# Designing a minibinder against a bacterial HpcH/HpaI aldolase/citrate lyase domain-containing protein

Target sequence: MSDKRKRPRRVQLAVPGSNERMMAKAAASRADHVFLDLEDAVAPNAKLEARDKVVHALNTLDWRGKTRCVRINDLHTKYAHDDIIRVVEGARGRTGHVGAM

Starting binder: SFLEFFFRAVREVARRFGISEQTALQMLANITLFIYMNEPGGITEREMREFLEMLASLFKVSYRTARRVYRYYFVELRRYEERARRQ

Every structure and binding outcome here was computed, not measured.

## Along the binder's helices

The first variant put tyrosine in place of the binder's Leu33, and the binder ended up with worse predicted binding. Leucine had rested against the target's Leu58 and Val87. Tyrosine kept the first contact but traded Val87 for Ala91, so perhaps the ring was too bulky to settle there.

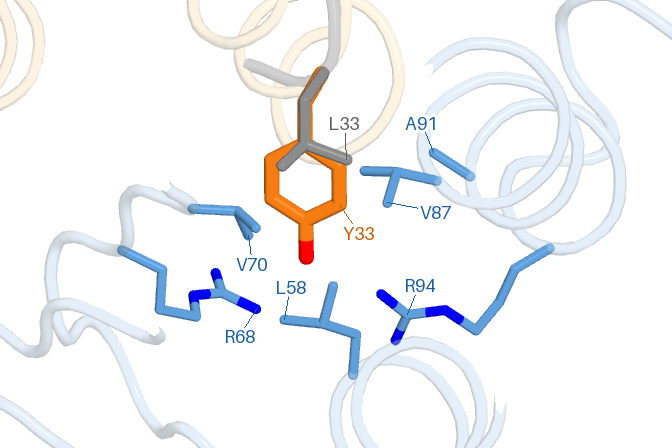
Tyrosine in place of Leu33 near the target's Leu58, Val87 and Ala91, with the old side chain gray, the new one orange and target residues blue. Here and below, any dashes link polar atoms that lie close in one sampled model; a bond that most other predictions lack is treated as absent in the text.

Introduced together, tyrosine in place of the binder's Phe6, histidine in place of Phe51 and glutamine in place of Glu53 were a predicted setback. Tyr6 still met the target's Ile84, but His51 lost the target's Cys69, and a salt bridge to its Arg10 became a hydrogen bond. No single swap could be blamed.

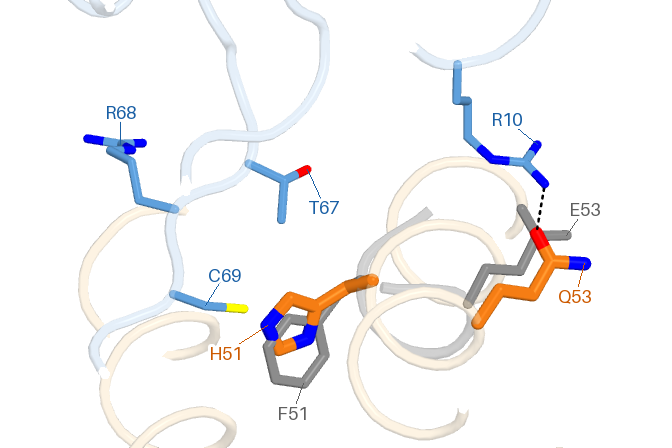
Histidine in place of Phe51 and glutamine in place of Glu53, with the target's Arg10, Thr67 and Cys69.

With lysine in place of the binder's Leu58, engagement with the target likely faded sharply. Leucine had lain against the target's Phe35 and Cys69, whereas the variant could not be placed reliably at all. Burying a charge on that nonpolar patch was probably too costly.

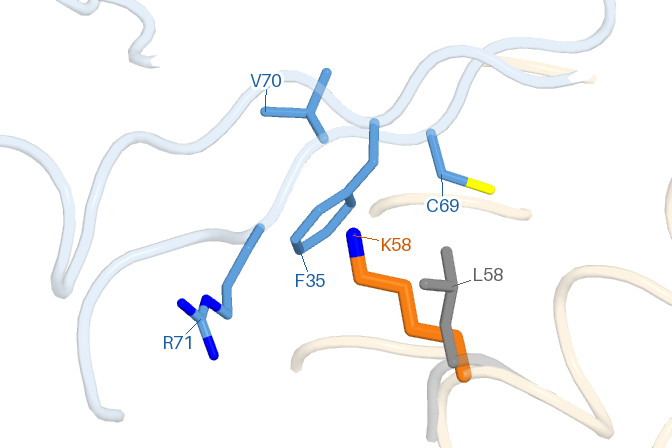
Lysine in place of Leu58, overlaid on the earlier pose beside the target's Phe35 and Cys69.

With leucine in place of the binder's Ser57, the modelled complex formed less readily. Serine had no lasting contact, and leucine only grazed the target's Gln12. Meanwhile, the binder's Glu50 lost its hydrogen bond to the target's His33, so the added bulk may have nudged the helix.

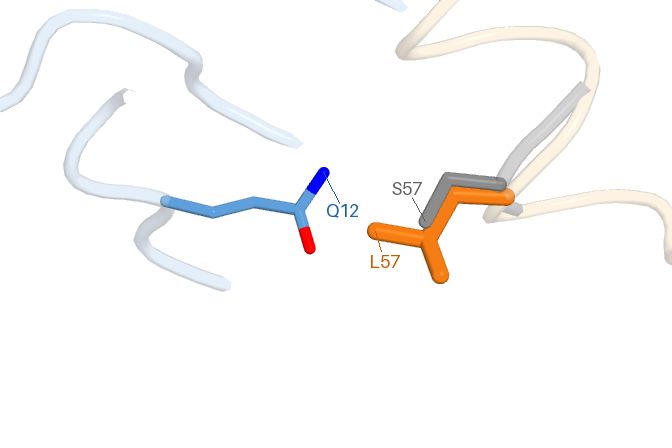
Leucine in place of Ser57, near the target's Gln12.

As for tryptophan in place of the binder's Phe59, predicted binding ended up better. Phenylalanine had merely brushed the target's Val70, while tryptophan lay against Phe35, Cys69 and Arg71. The larger ring apparently reached strand surface that the smaller one left uncovered. This variant became the current lead.

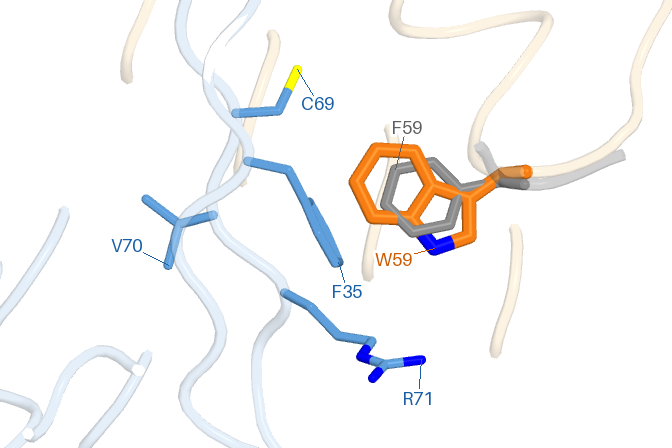
Tryptophan in place of Phe59, with the target's Phe35, Cys69, Val70 and Arg71.

## The helical face and the strand edges

Asparagine in place of the binder's Tyr36 was a neutral change for predicted binding. Tyrosine had leaned on the target's Val88 and Arg92, and asparagine instead hydrogen-bonded to the Val88 backbone. That bond may have offset the lost packing, and the current lead kept its tyrosine.

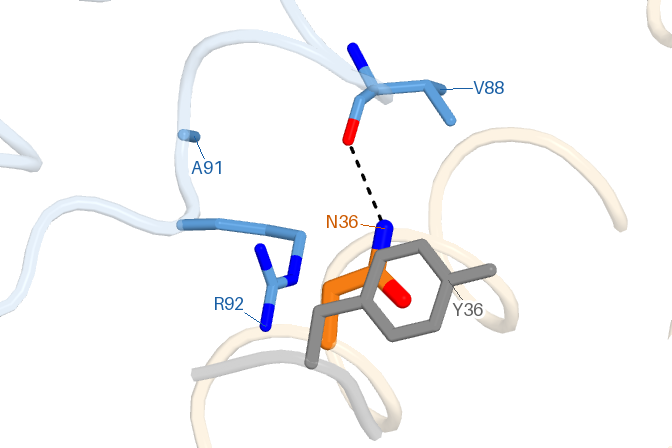
Asparagine in place of Tyr36, beside the target's Val88 and Arg92.

With aspartate in place of the binder's Asn38, engagement likely weakened. A glancing contact with the target's Arg68 became a salt bridge, but the binder lost packing against the target's Val34, Cys69 and Val88. The charge pair seemed not to repay those losses.

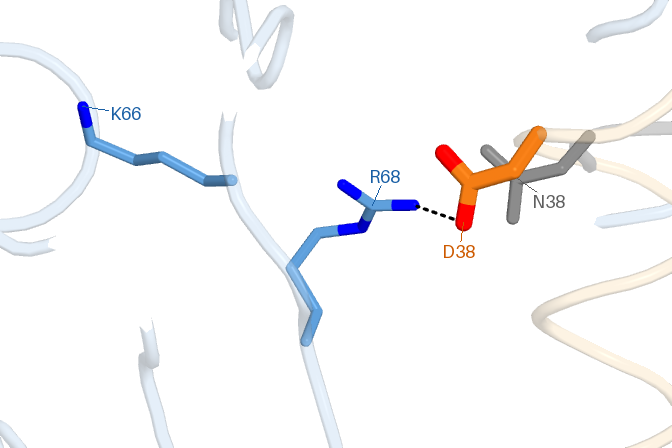
Aspartate in place of Asn38, near the target's Lys66 and Arg68.

With methionine in place of the binder's Phe2 and tryptophan in place of both Glu21 and Arg49, the modelled complex formed far less readily. Met2 still met the target's Val88, Trp21 settled against its Leu75, and Trp49 skimmed its Arg10. The binder's Tyr36 lost Val88, but these contacts hardly explained so large a drop.

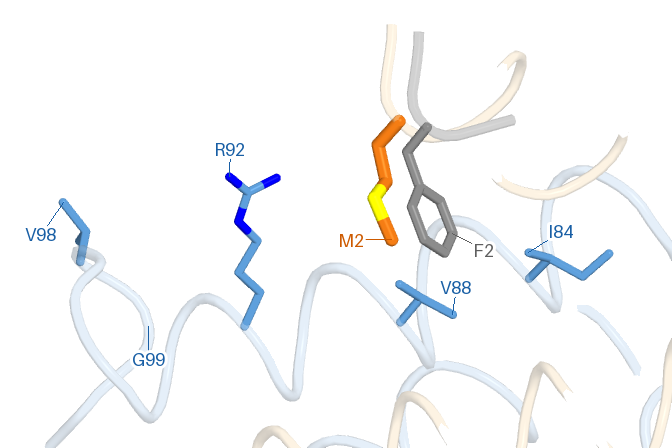
Methionine in place of Phe2, with the target's Ile84, Val88 and Arg92.

As for arginine in place of the binder's Glu53, the binder was predicted to bind about as well as before. In the current lead, glutamate made only a marginal contact with the target's Arg10. Arginine brought a like charge close without evident cost, suggesting that this position contributed little.

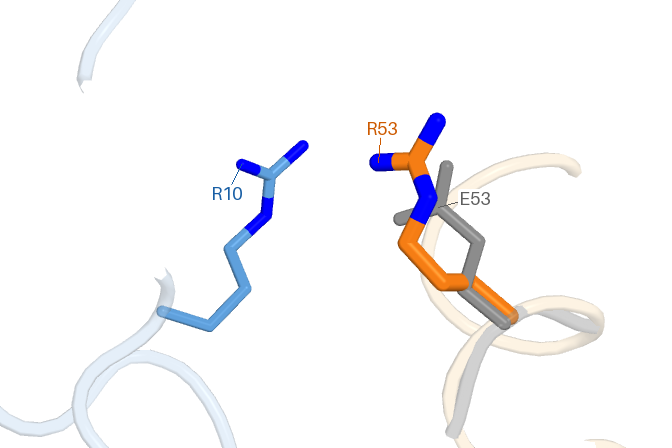
Arginine in place of Glu53, near the target's Arg10.

Introduced together, glutamine in place of the binder's Leu33, lysine in place of Glu50 and aspartate in place of Glu53 were a large predicted setback. Gln33 put a polar group against the target's Val87 and Ala91. Lys50 gave up glutamate's salt bridge to the target's Arg10 and hydrogen bond to His33, and Asp53 made no lasting contact. The first two changes were plausible causes, though neither was tested alone.

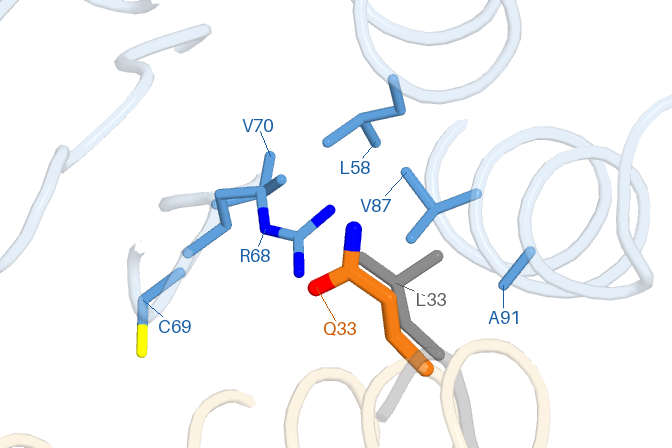
Glutamine in place of Leu33, with the target's Leu58, Val87 and Ala91.

## The target's loop and strand surface

With isoleucine in place of the binder's Leu3, phenylalanine in place of Leu25 and tyrosine in place of Phe74, engagement likely remained steady. Ile3 kept leucine's partners, the target's His81, Ile84 and Ile85. Phe25 added the target's Ile72 and Ala80 to Leu75 and Ile84, while position 74 of the binder stayed out of contact. The current lead was unchanged.

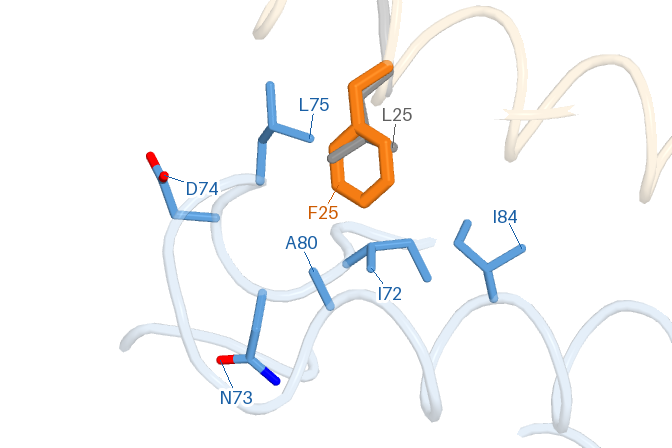
Phenylalanine in place of Leu25, among the target's Ile72, Leu75, Ala80 and Ile84.

With glycine in place of the binder's Met54, the modelled complex formed far less readily. Methionine had stretched across the target's strands, from His33, Val34 and Phe35 to Thr67, Arg68 and Cys69. Glycine only grazed Gln12 and His33, probably leaving a hollow and perhaps loosening the binder's helix.

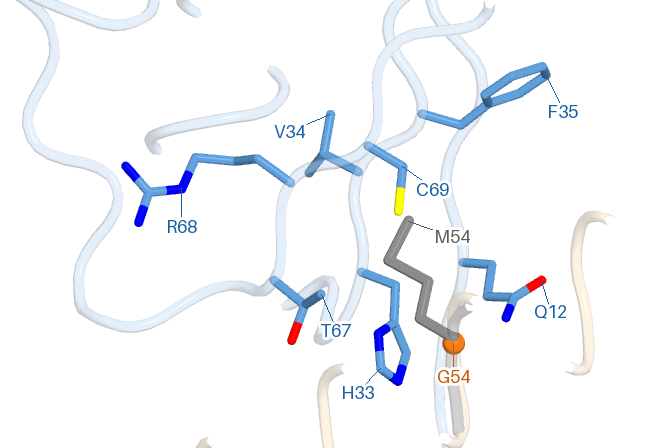
Glycine in place of Met54, facing the target's His33 to Phe35 and Thr67 to Cys69.

As for asparagine in place of the binder's Phe6, aspartate in place of Glu53 and glutamine in place of Met54, predicted binding ended up worse. Asn6 nearly lost the target's Ile84, while Asp53 formed a salt bridge with its Arg10. Gln54 hydrogen-bonded to the target's Gln12, Thr67 and Val34 backbone but no longer covered Phe35. Taken together, the polar gains seemed not to replace the nonpolar packing.

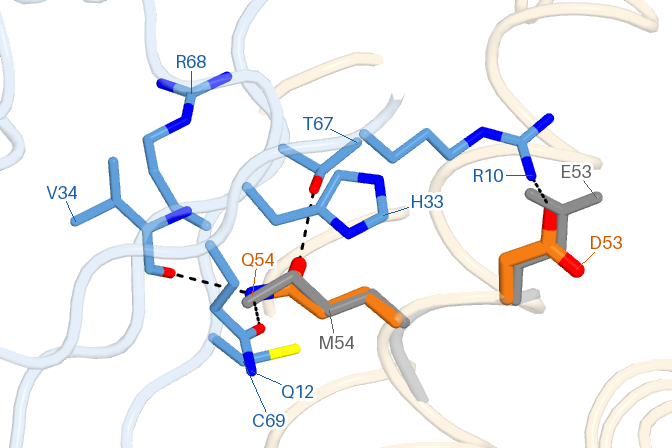
Glutamine in place of Met54 and aspartate in place of Glu53, with the target's Arg10, Gln12, Val34 and Thr67.

Introduced alone, phenylalanine in place of the binder's Leu25 was neutral for predicted binding. The ring kept the target's Leu75 and gained Ile72 and Ala80, but this time let go of Ile84. The site appeared to accept either hydrophobic side chain, and leucine stayed.

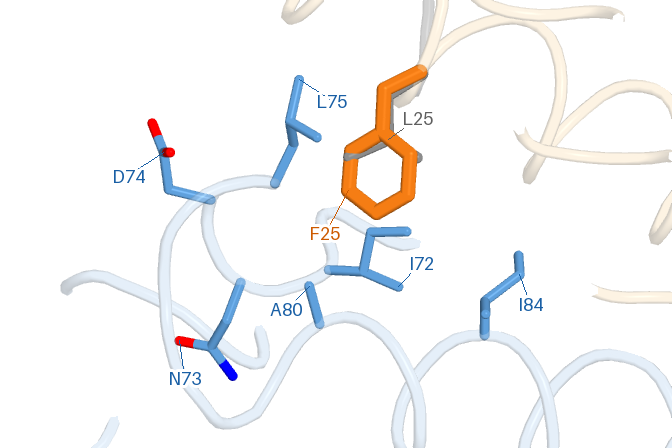
Phenylalanine in place of Leu25, with the target's Ile72, Leu75, Ala80 and Ile84.

With isoleucine in place of the binder's Asn38, engagement likely fell steeply. Asparagine had only brushed the target's Arg68, yet the variant gave no trustworthy bound arrangement. So light a contact could not explain this. Since aspartate had also fared worse, asparagine may have helped to shape the end of the binder's second helix.

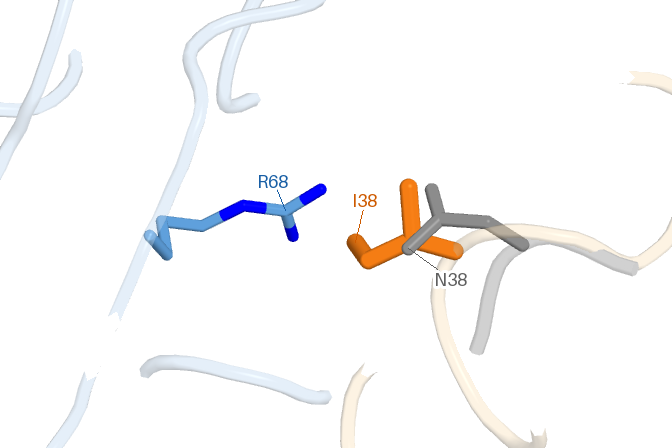
Isoleucine in place of Asn38, overlaid on the earlier pose near the target's Arg68.

## Around the binder's second helix

With isoleucine in place of both the binder's Leu3 and Leu33, and asparagine in place of Gln22, the modelled complex formed more readily. Ile3 kept the same partners. Asn22 preserved a hydrogen bond to the target's Leu75 backbone and added one to Asp74. Ile33 shifted from the target's Leu58 and Val87 to Val70, Val88 and Ala91. Ile3 had already appeared in a neutral variant, which pointed toward the other two swaps without separating them. All three entered the current lead.

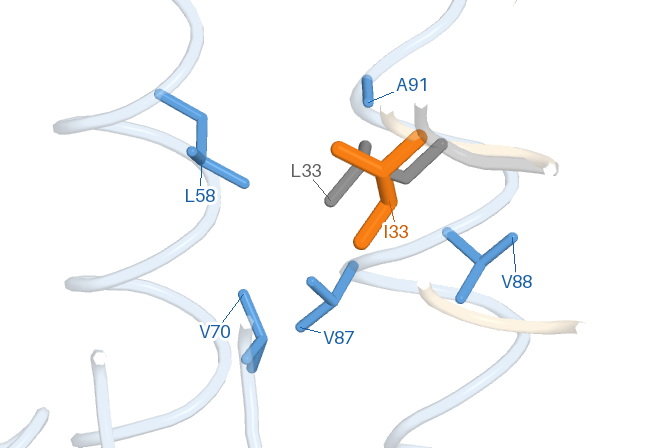
Isoleucine in place of Leu33, among the target's Leu58, Val70, Val87, Val88 and Ala91.

As for glutamine in place of the binder's Met37, the binder ended up with better predicted binding. Glutamine kept methionine's packing against the target's Leu58 and Ala91, reached Arg94, and hydrogen-bonded to Asn59 and the Ala91 backbone. Elsewhere, the binder's Glu81 gained a salt bridge with the target's Arg92. The amide probably suited this spot because it found polar partners without sacrificing packing. The swap joined the current lead.

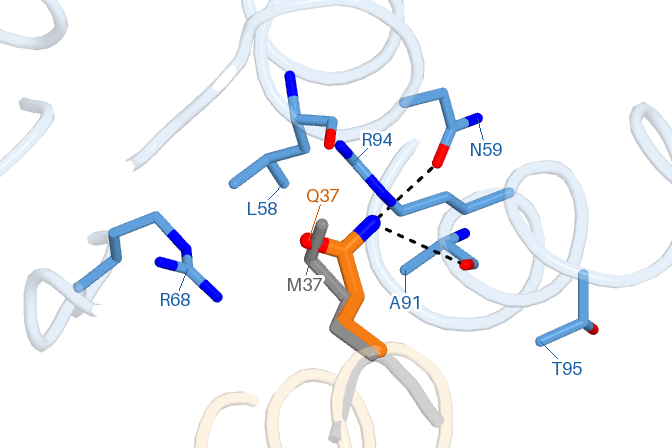
Glutamine in place of Met37, with the target's Leu58, Asn59, Ala91 and Arg94.

Histidine in place of the binder's Pro40 was a neutral change for predicted binding. Proline's contact with the target's Thr95 disappeared, while the binder's neighboring Glu39 formed a salt bridge with the target's Arg92. The two effects may have cancelled, and proline was retained.

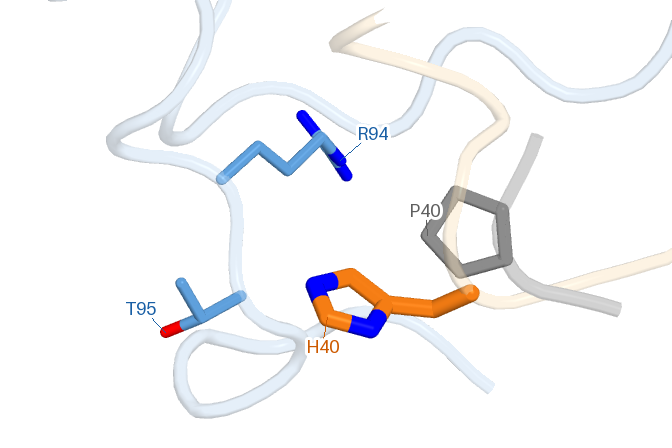
Histidine in place of Pro40, near the target's Arg94 and Thr95.

## The whole interface

The best design carried tryptophan in place of Phe59, isoleucine in place of Leu3 and Leu33, asparagine in place of Gln22 and glutamine in place of Met37. It was predicted to bind far better than the starting binder, with a confidently modelled interface.

Final binder: SFIEFFFRAVREVARRFGISENTALQMLANITIFIYQNEPGGITEREMREFLEMLASLWKVSYRTARRVYRYYFVELRRYEERARRQ

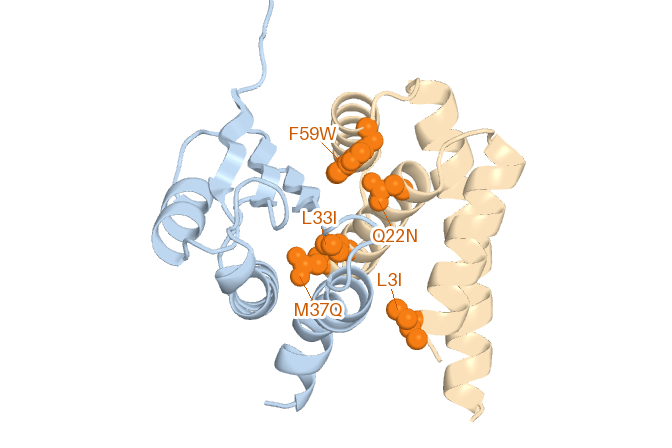
The final complex, with the target pale blue, the binder pale orange and side chains that differ from the start as orange spheres.

The predictions favor a binder that covers two nonpolar surfaces. On the target's strands, around Phe35 and Cys69, they favor the binder's long Met54, aliphatic Leu58 and broad Trp59, with Phe51 alongside. On the target's helix, from Ile84 to Ala91, the best design used hydrophobic side chains at binder positions 2, 3, 6, 7, 25 and 33, with leucine or isoleucine looking best suited to 33.

Polar groups are favored where they find partners while packing survives, most clearly at the binder's Gln37. Its Asn22, Gln26 and Asn30 also bonded to the target's backbone, and its Glu50 paired with the target's Arg10 and His33, though none was tested alone. Binder positions 25, 36, 40 and 53 tolerated the single swaps tried.

The predictions argue against a charge at binder position 58, removing the side chain at 54, added bulk at 33 or 57, and replacing Asn38. A new salt bridge or hydrogen bond did not help predicted binding when nonpolar packing was lost in exchange.